# Substitutions in a minibinder against a Halobacillus sulfotransferase family protein

The starting design was an 86-residue minibinder that lay along the exposed strand edges of its target, a sulfotransferase family protein from Halobacillus (possibly a single domain of it). All structures and binding outcomes described here were computed, and none was measured.

Target sequence: MKIISIVREPVSRNLSMYFQAFHVPLMDINSSTDNRQESNTNLQAFRNDFFNKFNHHYGVNWFDDEFKKTWGIDIYEYPFHKEEGYTVIEKGNVEVLLLKMEKLNDSEEVIRDFLEMEEFTLKNENMGDKKWYQSVYREFKQNIEPSEEYLDDLYRSKYMDHFYTKEETEAFMAKYRNETPSSKVTLP

Starting binder: MDYRERLKELAEKDPDETVVIYNQSFNRAILVPPKPIVIEISKDGSVYIYSKKGKLTKEEFKENNVYIFDLNGDGIEDYSPDDLFD

This is the structural model for those sequences.
């Protein structure tokens, strides 16, 4: 049996998961509710809901809480090749390909070889970018303003230590600090 | 039934022919039997599934027993082909 898992840095993952889980149904009805004032109020409500109600550690704990419980495989017992951005794990009759989303563009041949599928291709388009919700999602991300404590909490995780270099982690932190220079938010 | 049990049950029906693909950005898993299926992955980790003749029809999707799991923590069930096509 073959398993592919595409991992991502936890702040970007949390933003994407929250938006996909919360906003896709709401966006389908927005064509009937054209109100710019509601858009501004909605962003503040989304930010509060994200920080106060979303399970921010779900992602960094996922391999222990979900994957290991499903398959009986502890991927943390196996080294991850951070520079290549992928690793193949074999346990019994199960093969697991772990991939960093941040290096996915370089992984077409790796995925093709793993799947043993000559026809496999990596698409060069992000289909989400063509959706009507793209501008709202971008505005949400720009206004999220994570605190230093939030960033430190997620980026000190076992997940980050396993999948990302210190240089990559510092780059992710710098990205969010530069986007929110004056805001401090304490997370629950 | 817990989604983990359901996913494992479906995958173990044909373990040598089954591929499970997790996209953690969308918190989804796709269970794909390999024949006669072509897989494409986009830059955001979205998974697309085709026959050698192009996109699967709703009928071909059902015949190949492709399952999609939304893992967003509330015990979301597997989606049938009818749930994915408008």
């Amino acid at each position: 049996m073959k398993i592919i898992s595409i991992v991502r840095e936890p702040v970007s993952r949390n933003l994407s998961m929250y938006f996909q889980a919360f906003h896709v149904p709401l966006m389908d009805i927005n064509s009937s509710t054209d109100n710019r004032q509601e858009s501004n109020t909605n962003l503040q409500a989304f930010r509060n809901d994200f920080f106060n109600k979303f399970n921010h550690h779900y992602g960094v704990n996922w391999f222990d809480d979900e994957f290991k419980k499903t398959w009986g495989i502890d991927i943390y017992e196996y080294p991850f090749h951070k520079e290549e951005g992928y690793t193949v794990i074999e346990k019994g009759n199960v093969e697991v390909l772990l991939l960093k989303m941040e290096k996915l563009n370089d992984s077409e041949e790796v995925i093709r070889d793993f799947l043993e599928m000559e026809e496999f291709t990596l698409k060069n388009e992000n289909m989400g970018d063509k959706k009507w919700y793209q501008s709202v999602y971008r505005e949400f991300k720009q206004n999220i303003e994570p605190s230093e404590e939030y960033l430190d909490d997620l980026y000190r995780s076992k997940y980050m230590d396993h999948f990302y270099t210190k240089e990559e982690t510092e780059a992710f932190m710098a990205k969010y600090r530069n986007e929110t220079p004056s805001s401090k938010v304490t997370l629950p | 039934m817990d989604y983990r049990e359901r996913l494992k049950e479906l995958a173990e029906k044909d373990p040598d022919e089954t591929v499970v693909i997790y996209n953690q950005s969308f918190n989804r898993a796709i269970l794909v039997p390999p024949k006669p299926i072509v897989i494409e992955i986009s830059k955001d980790g979205s998974v697309y599934i085709y026959s050698k003749k192009g996109k699967l029809t709703k009928e071909e999707f059902k015949e190949n027993n492709v399952y999609i799991f939304d893992l967003n923590g509330d015990g979301i069930e597997d989606y049938s082909p009818d749930d994915l096509f408008d």

The binder's first strand paired with the target's Lys2, Ile4 and Ile6, and its third strand with the target's Thr121 and Lys123. Its first helix rested against target Glu66, Lys69, Thr70 and Trp71, while the loop carrying its Gln24 reached target Arg13, Trp62 and Phe63.

Each mutant was compared with the baseline, the best design so far, and its substitutions were carried forward only if predicted binding improved.

## Y48M

Given Y48M, the model expected essentially unaltered binding. Tyr48, in the binder's fourth strand, had rested on target Lys123 and Met127, whereas methionine only grazed Met127. Nearby, binder Ser42 and Lys43 gained contacts, which may have compensated.

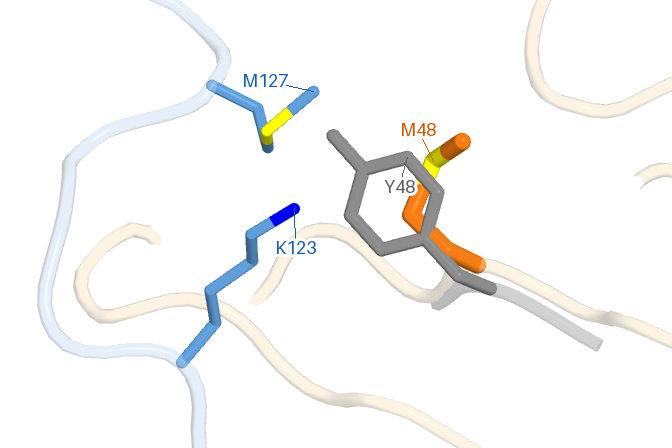
Y48M is shown beside target Lys123 and Met127, with the old side chain gray, the new one orange and target residues blue. Dashes in these pictures mark polar contacts in a single prediction; a bond that most other predictions lack is treated as absent in the text.

## K52Q

The predicted outcome of K52Q was no appreciable change. The binder's loop residue Lys52 had formed a salt bridge with target Glu119, and glutamine found no lasting partner. That charge pair apparently contributed little.

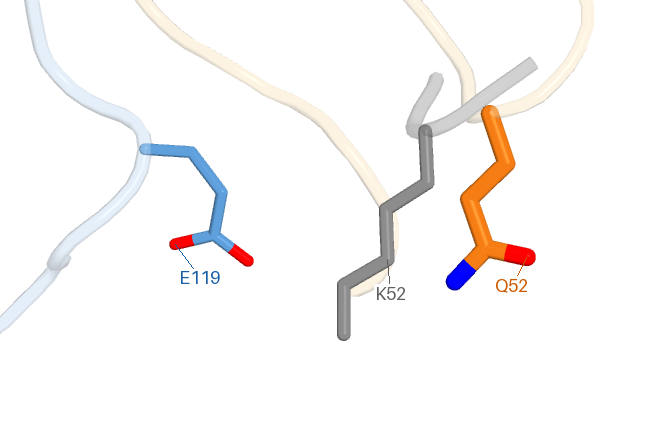
K52Q is shown with target Glu119.

## V19G+V20Y

For V19G+V20Y, the prediction was much weaker binding. In the binder's first strand, Val19 had touched target Leu115, and Val20 had fitted against target Ile3 and Trp71. The mutant could not be placed reliably. Glycine may have loosened the strand, or tyrosine may have been too bulky, but the two effects were not separated.

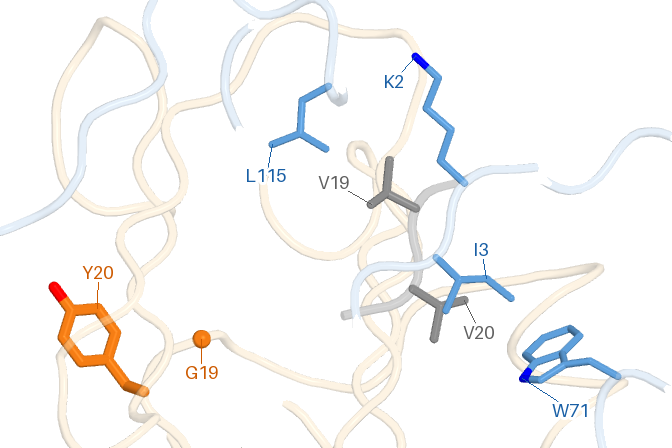
V19G+V20Y is laid onto the earlier pose, beside target Lys2, Ile3, Trp71 and Leu115.

## K43R

Introducing K43R left predicted affinity about the same. Both side chains at this binder loop position lay against target Asn105 and Asn124. Arginine kept the positive charge, moved a hydrogen bond from Asn124 to Asn105, and gained a backbone bond to target Lys123.

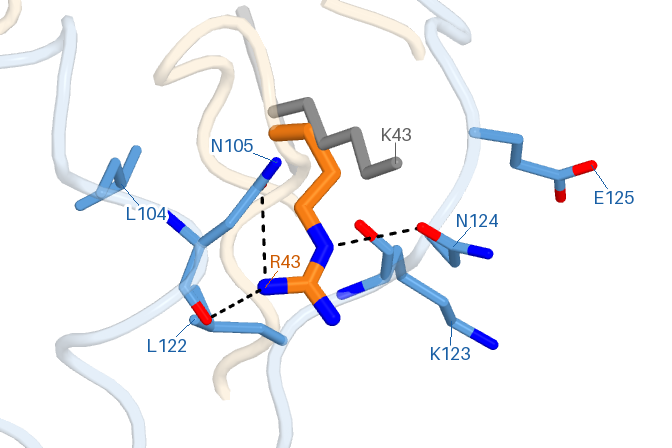
K43R is shown near target Asn105, Lys123 and Asn124.

## Y22F+Q24L

Given Y22F+Q24L, the model expected binding much like the baseline's. In the binder's first strand, Phe22 lost tyrosine's hydrogen bond to target Trp71 but stayed among the target's aromatic rings. In the following loop, Leu24 gave up side-chain hydrogen bonds to target Ser5 and Arg13. Both kept their packing and backbone bonds, which probably mattered more than the polar groups.

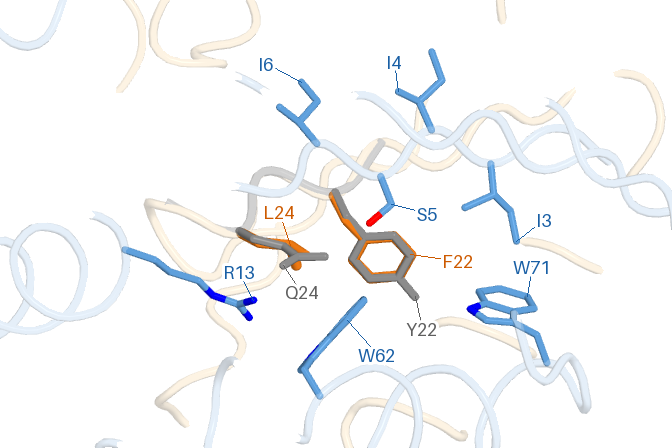
Y22F+Q24L is shown with target Ser5, Arg13, Trp62 and Trp71.

## L7K

The predicted outcome of L7K was a large loss of binding. Leu7, in the binder's first helix, had lain against target Trp71, and with lysine there no dependable bound arrangement emerged. A likely cause was the cost of burying a charge in a hydrophobic contact.

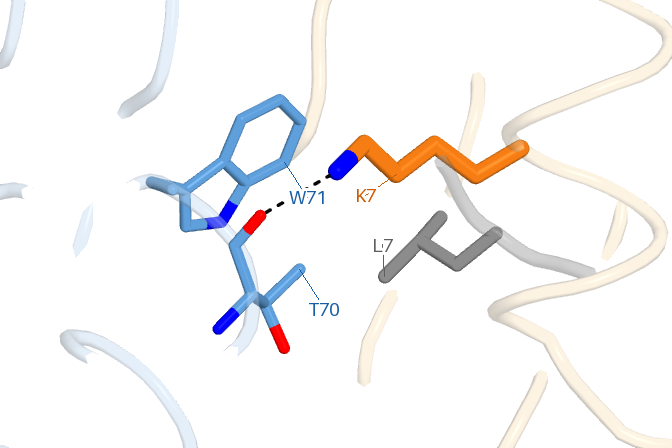
L7K is shown beside target Thr70 and Trp71.

## Y50F

For Y50F, the prediction was roughly unchanged binding. Tyr50, in the binder's fourth strand, had only brushed target Lys123, and phenylalanine made no persistent contact. The hydroxyl seemed dispensable at this margin of the interface.

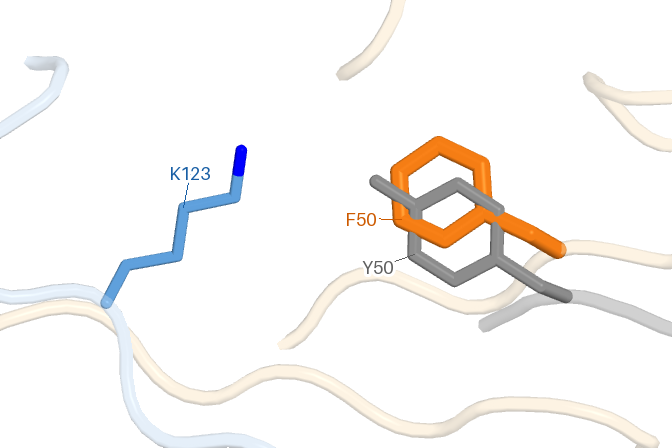
Y50F is shown with target Lys123.

## Y22W

Introducing Y22W decreased predicted affinity. Tryptophan still touched target Trp62 and Phe67 and reached Glu66 and Thr70, but it lost tyrosine's packing against target Ile3 and Ser5 and its backbone bond to Ile6. Binder Thr18 also lost its pairing with target Lys2. Since phenylalanine had been tolerated, the larger ring probably disturbed the paired strands.

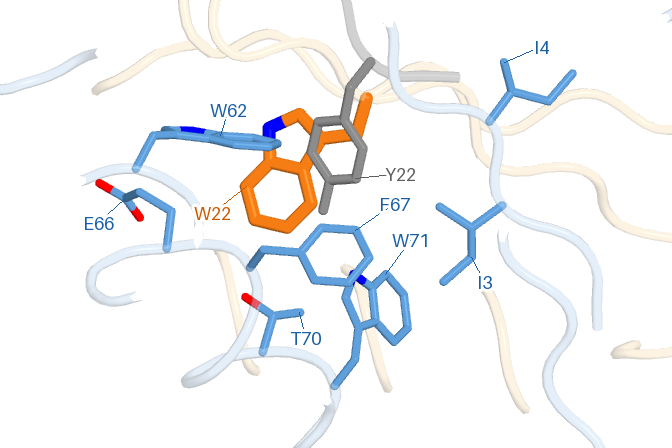
Y22W is shown among target Ile3, Trp62, Phe67 and Trp71.

## L7Q+I37M

Given L7Q+I37M, the model expected greatly diminished binding, and it could not settle on how the mutant sat. Binder Leu7 had covered target Trp71, whereas Ile37, in the binder's third strand, had scarcely reached target Met117. The earlier L7K result made the polar glutamine the likelier cause, although I37M was not tested alone.

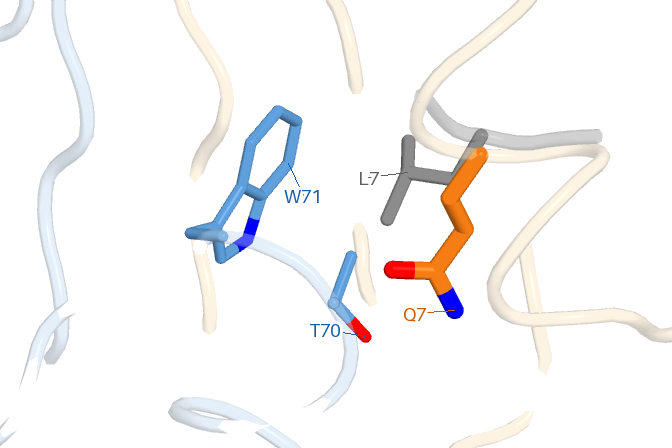
L7Q is shown beside target Thr70 and Trp71.

## K43I

The predicted outcome of K43I was an improvement, and this mutant became the baseline. Isoleucine gave up lysine's hydrogen bond to target Asn124, lay against target Asn105, Asn124 and Glu125, and gained a backbone bond to target Lys123. Arginine had gained that bond without benefit, so the advantage may have come from a compact, uncharged side chain.

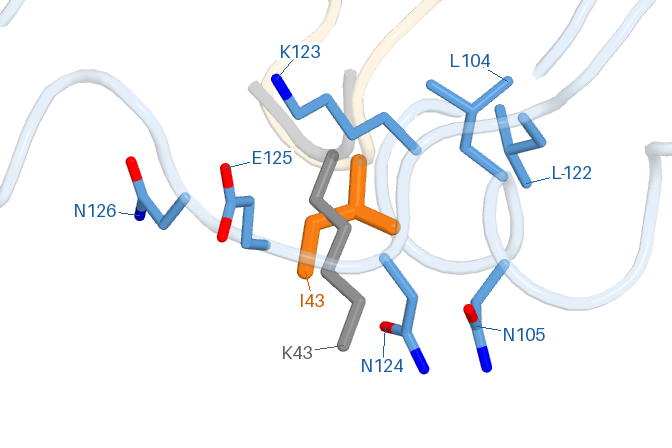
K43I is shown near target Asn105, Lys123, Asn124 and Glu125.

## I41L

For I41L, the prediction was weaker binding. Ile41, in the binder's third strand, had fitted against target Phe120 and Leu122. Leucine kept the backbone pairing but exchanged Leu122 for target Ile111. As both residues are hydrophobic, the difference probably lay in shape, or in isoleucine's greater preference for strands.

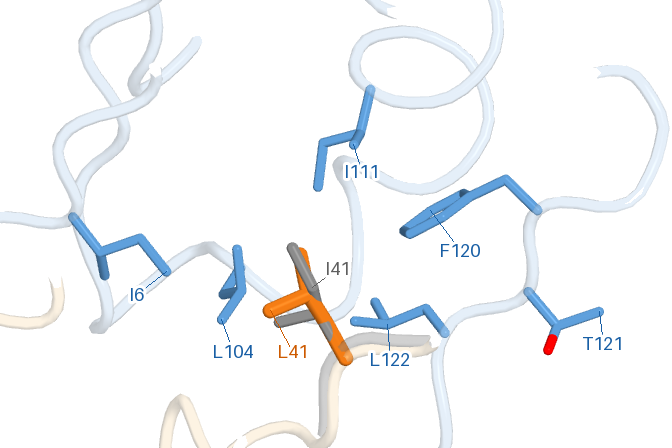
I41L is shown with target Ile111, Phe120 and Leu122.

## Q24L

Introducing Q24L alone left predicted affinity essentially unchanged. In this baseline, binder Gln24 had made hydrogen bonds with target Tyr159 and Arg13. Leucine lost these but gained packing against target Trp62 and Phe63, in what appeared to be an even trade.

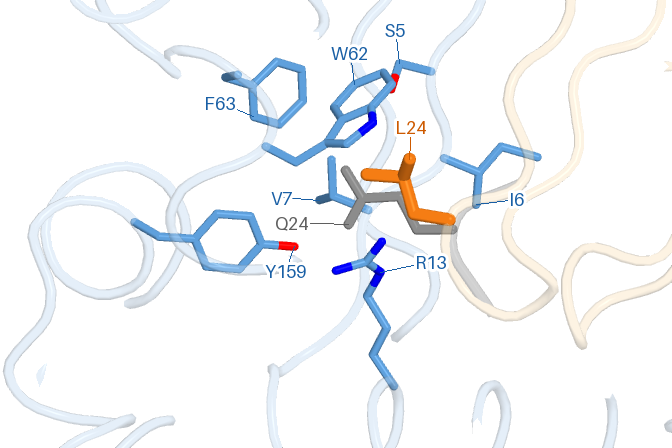
Q24L is shown with target Arg13, Trp62, Phe63 and Tyr159.

## I41T+G45Q

Given I41T+G45Q, the model expected diminished binding. Binder Thr41 lost isoleucine's hydrophobic contacts and its pairing with target Thr121 and Lys123. Gly45, in the binder's fourth strand, had skimmed target Ile6 and Leu104, but glutamine held no contact, and the binder shifted on the target. Either added polarity at 41 or added bulk at 45 could have been responsible.

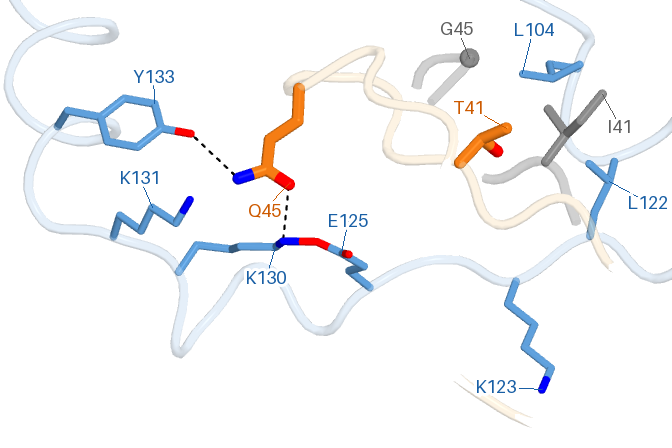
I41T+G45Q is shown with target Leu104, Leu122 and Lys123.

## V38K+F85Y

The predicted outcome of V38K+F85Y was an improvement, and both substitutions joined K43I in the baseline. In the binder's third strand, Lys38 lay against target Glu119 as valine had. Opposite charges may have helped, although no salt bridge appeared. Binder loop position 85 had no lasting target contact before or after, and the contacts did not establish which substitution mattered.

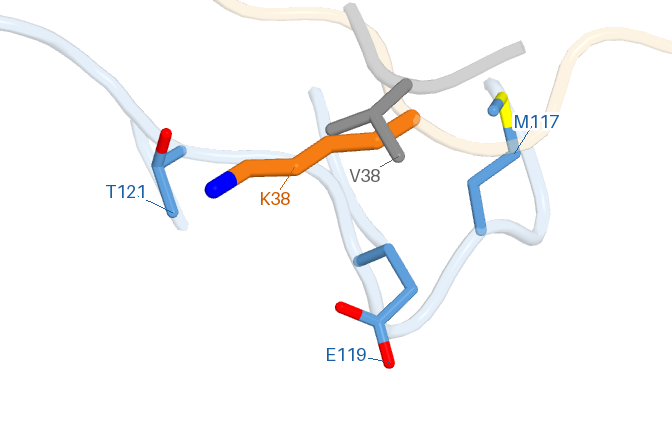
V38K is shown near target Met117, Glu119 and Thr121.

## T18Y+S42A

For T18Y+S42A, the prediction was little change in binding. Position 18, in the binder's first strand, stayed at the fringe of target Met1 and Lys2 despite the larger side chain. In the third strand, Ala42 settled against target Met127, which serine had only grazed, without evident benefit.

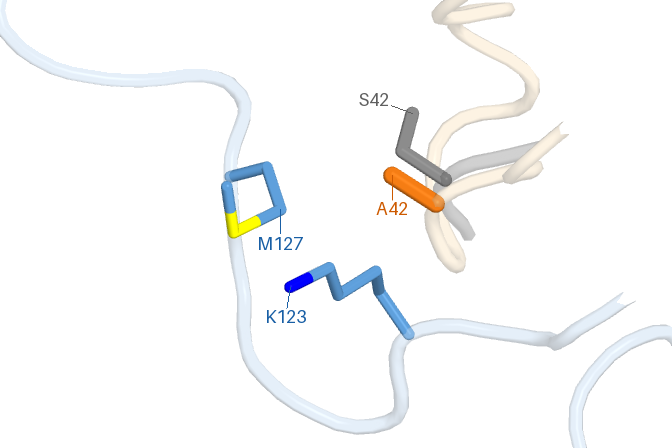
S42A is shown beside target Lys123 and Met127.

## Q24L+S42A

Introducing Q24L+S42A left predicted affinity near the baseline's. Binder Leu24 kept glutamine's contacts and added packing against target Ile6, while binder Ala42, like serine, only brushed the target around Lys123 and Met127. Both positions again seemed tolerant of a nonpolar replacement of similar size.

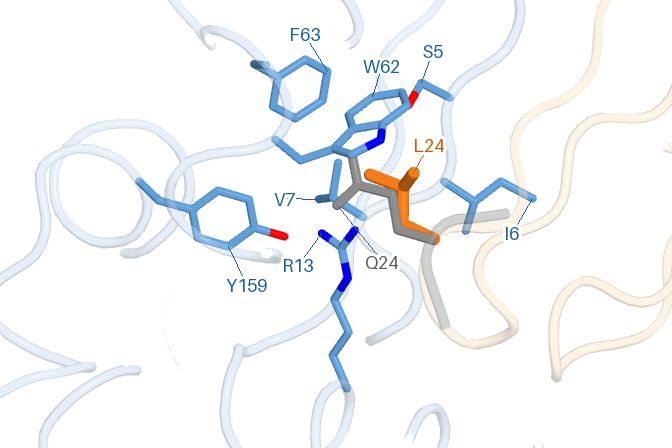
Q24L is shown among target Ile6, Val7, Arg13, Trp62 and Phe63.

## N72E

Given N72E, the model expected weaker binding. The binder's loop residue Asn72 had rested on target Ala21, whereas glutamate left it and barely reached target Met17. Binder Asn27 also lost its hydrogen bond to target Tyr58. A longer, charged side chain may have suited this nonpolar spot poorly.

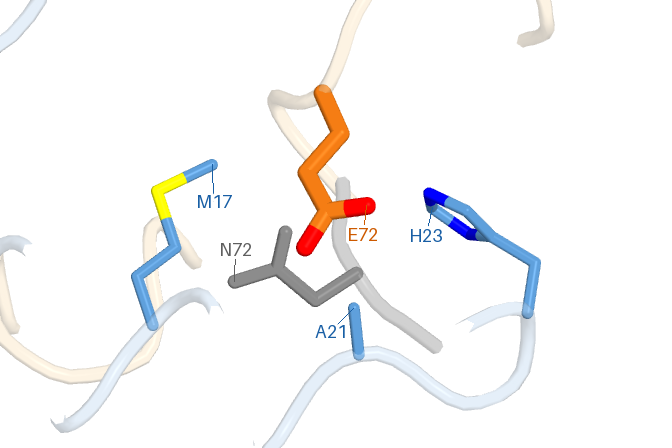
N72E is shown with the old binder laid onto the new pose, near target Met17, Ala21 and His23.

## R4H

The predicted outcome of R4H was no clear change. Arg4, in the binder's first helix, had formed a salt bridge with target Glu66 but also sat near the positive charge of target Lys69. Histidine made hydrogen bonds to target Glu66 and Thr70, so the lost attraction may have been offset by these bonds and by reduced repulsion.

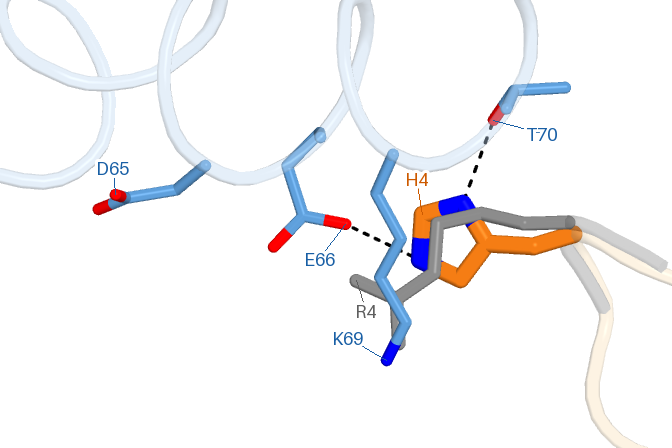
R4H is shown with target Asp65, Glu66, Lys69 and Thr70.

## V38K+K43I+F85Y

The best design carried V38K+K43I+F85Y. It was predicted to bind far better than the starting design, with a confidently modelled interface.

Final binder: MDYRERLKELAEKDPDETVVIYNQSFNRAILVPPKPIKIEISIDGSVYIYSKKGKLTKEEFKENNVYIFDLNGDGIEDYSPDDLYD

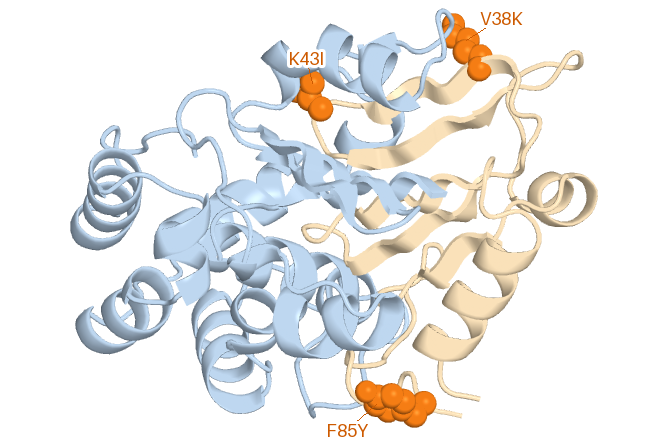
The final complex is shown with the target pale blue, the binder pale orange and the substituted side chains as orange spheres.

The predictions favored a binder that paired its first and third strands with the target and supported them with well-fitted hydrophobic side chains. These were leucine at binder position 7 against target Trp71, tyrosine or phenylalanine at 22 among the target's aromatic residues, and isoleucine at 41 against target Phe120 and Leu122. They also favored keeping the binder's Val19, Val20 and Asn72, placing isoleucine at 43, and adding Lys38 together with Tyr85.

Binder positions 4, 18, 24, 42, 48, 50 and 52 tolerated the replacements tried. The changes to avoid, by these predictions, were a charged or probably any polar residue at 7, tryptophan at 22, leucine at 41, glutamate at 72, and the pairs V19G+V20Y and I41T+G45Q.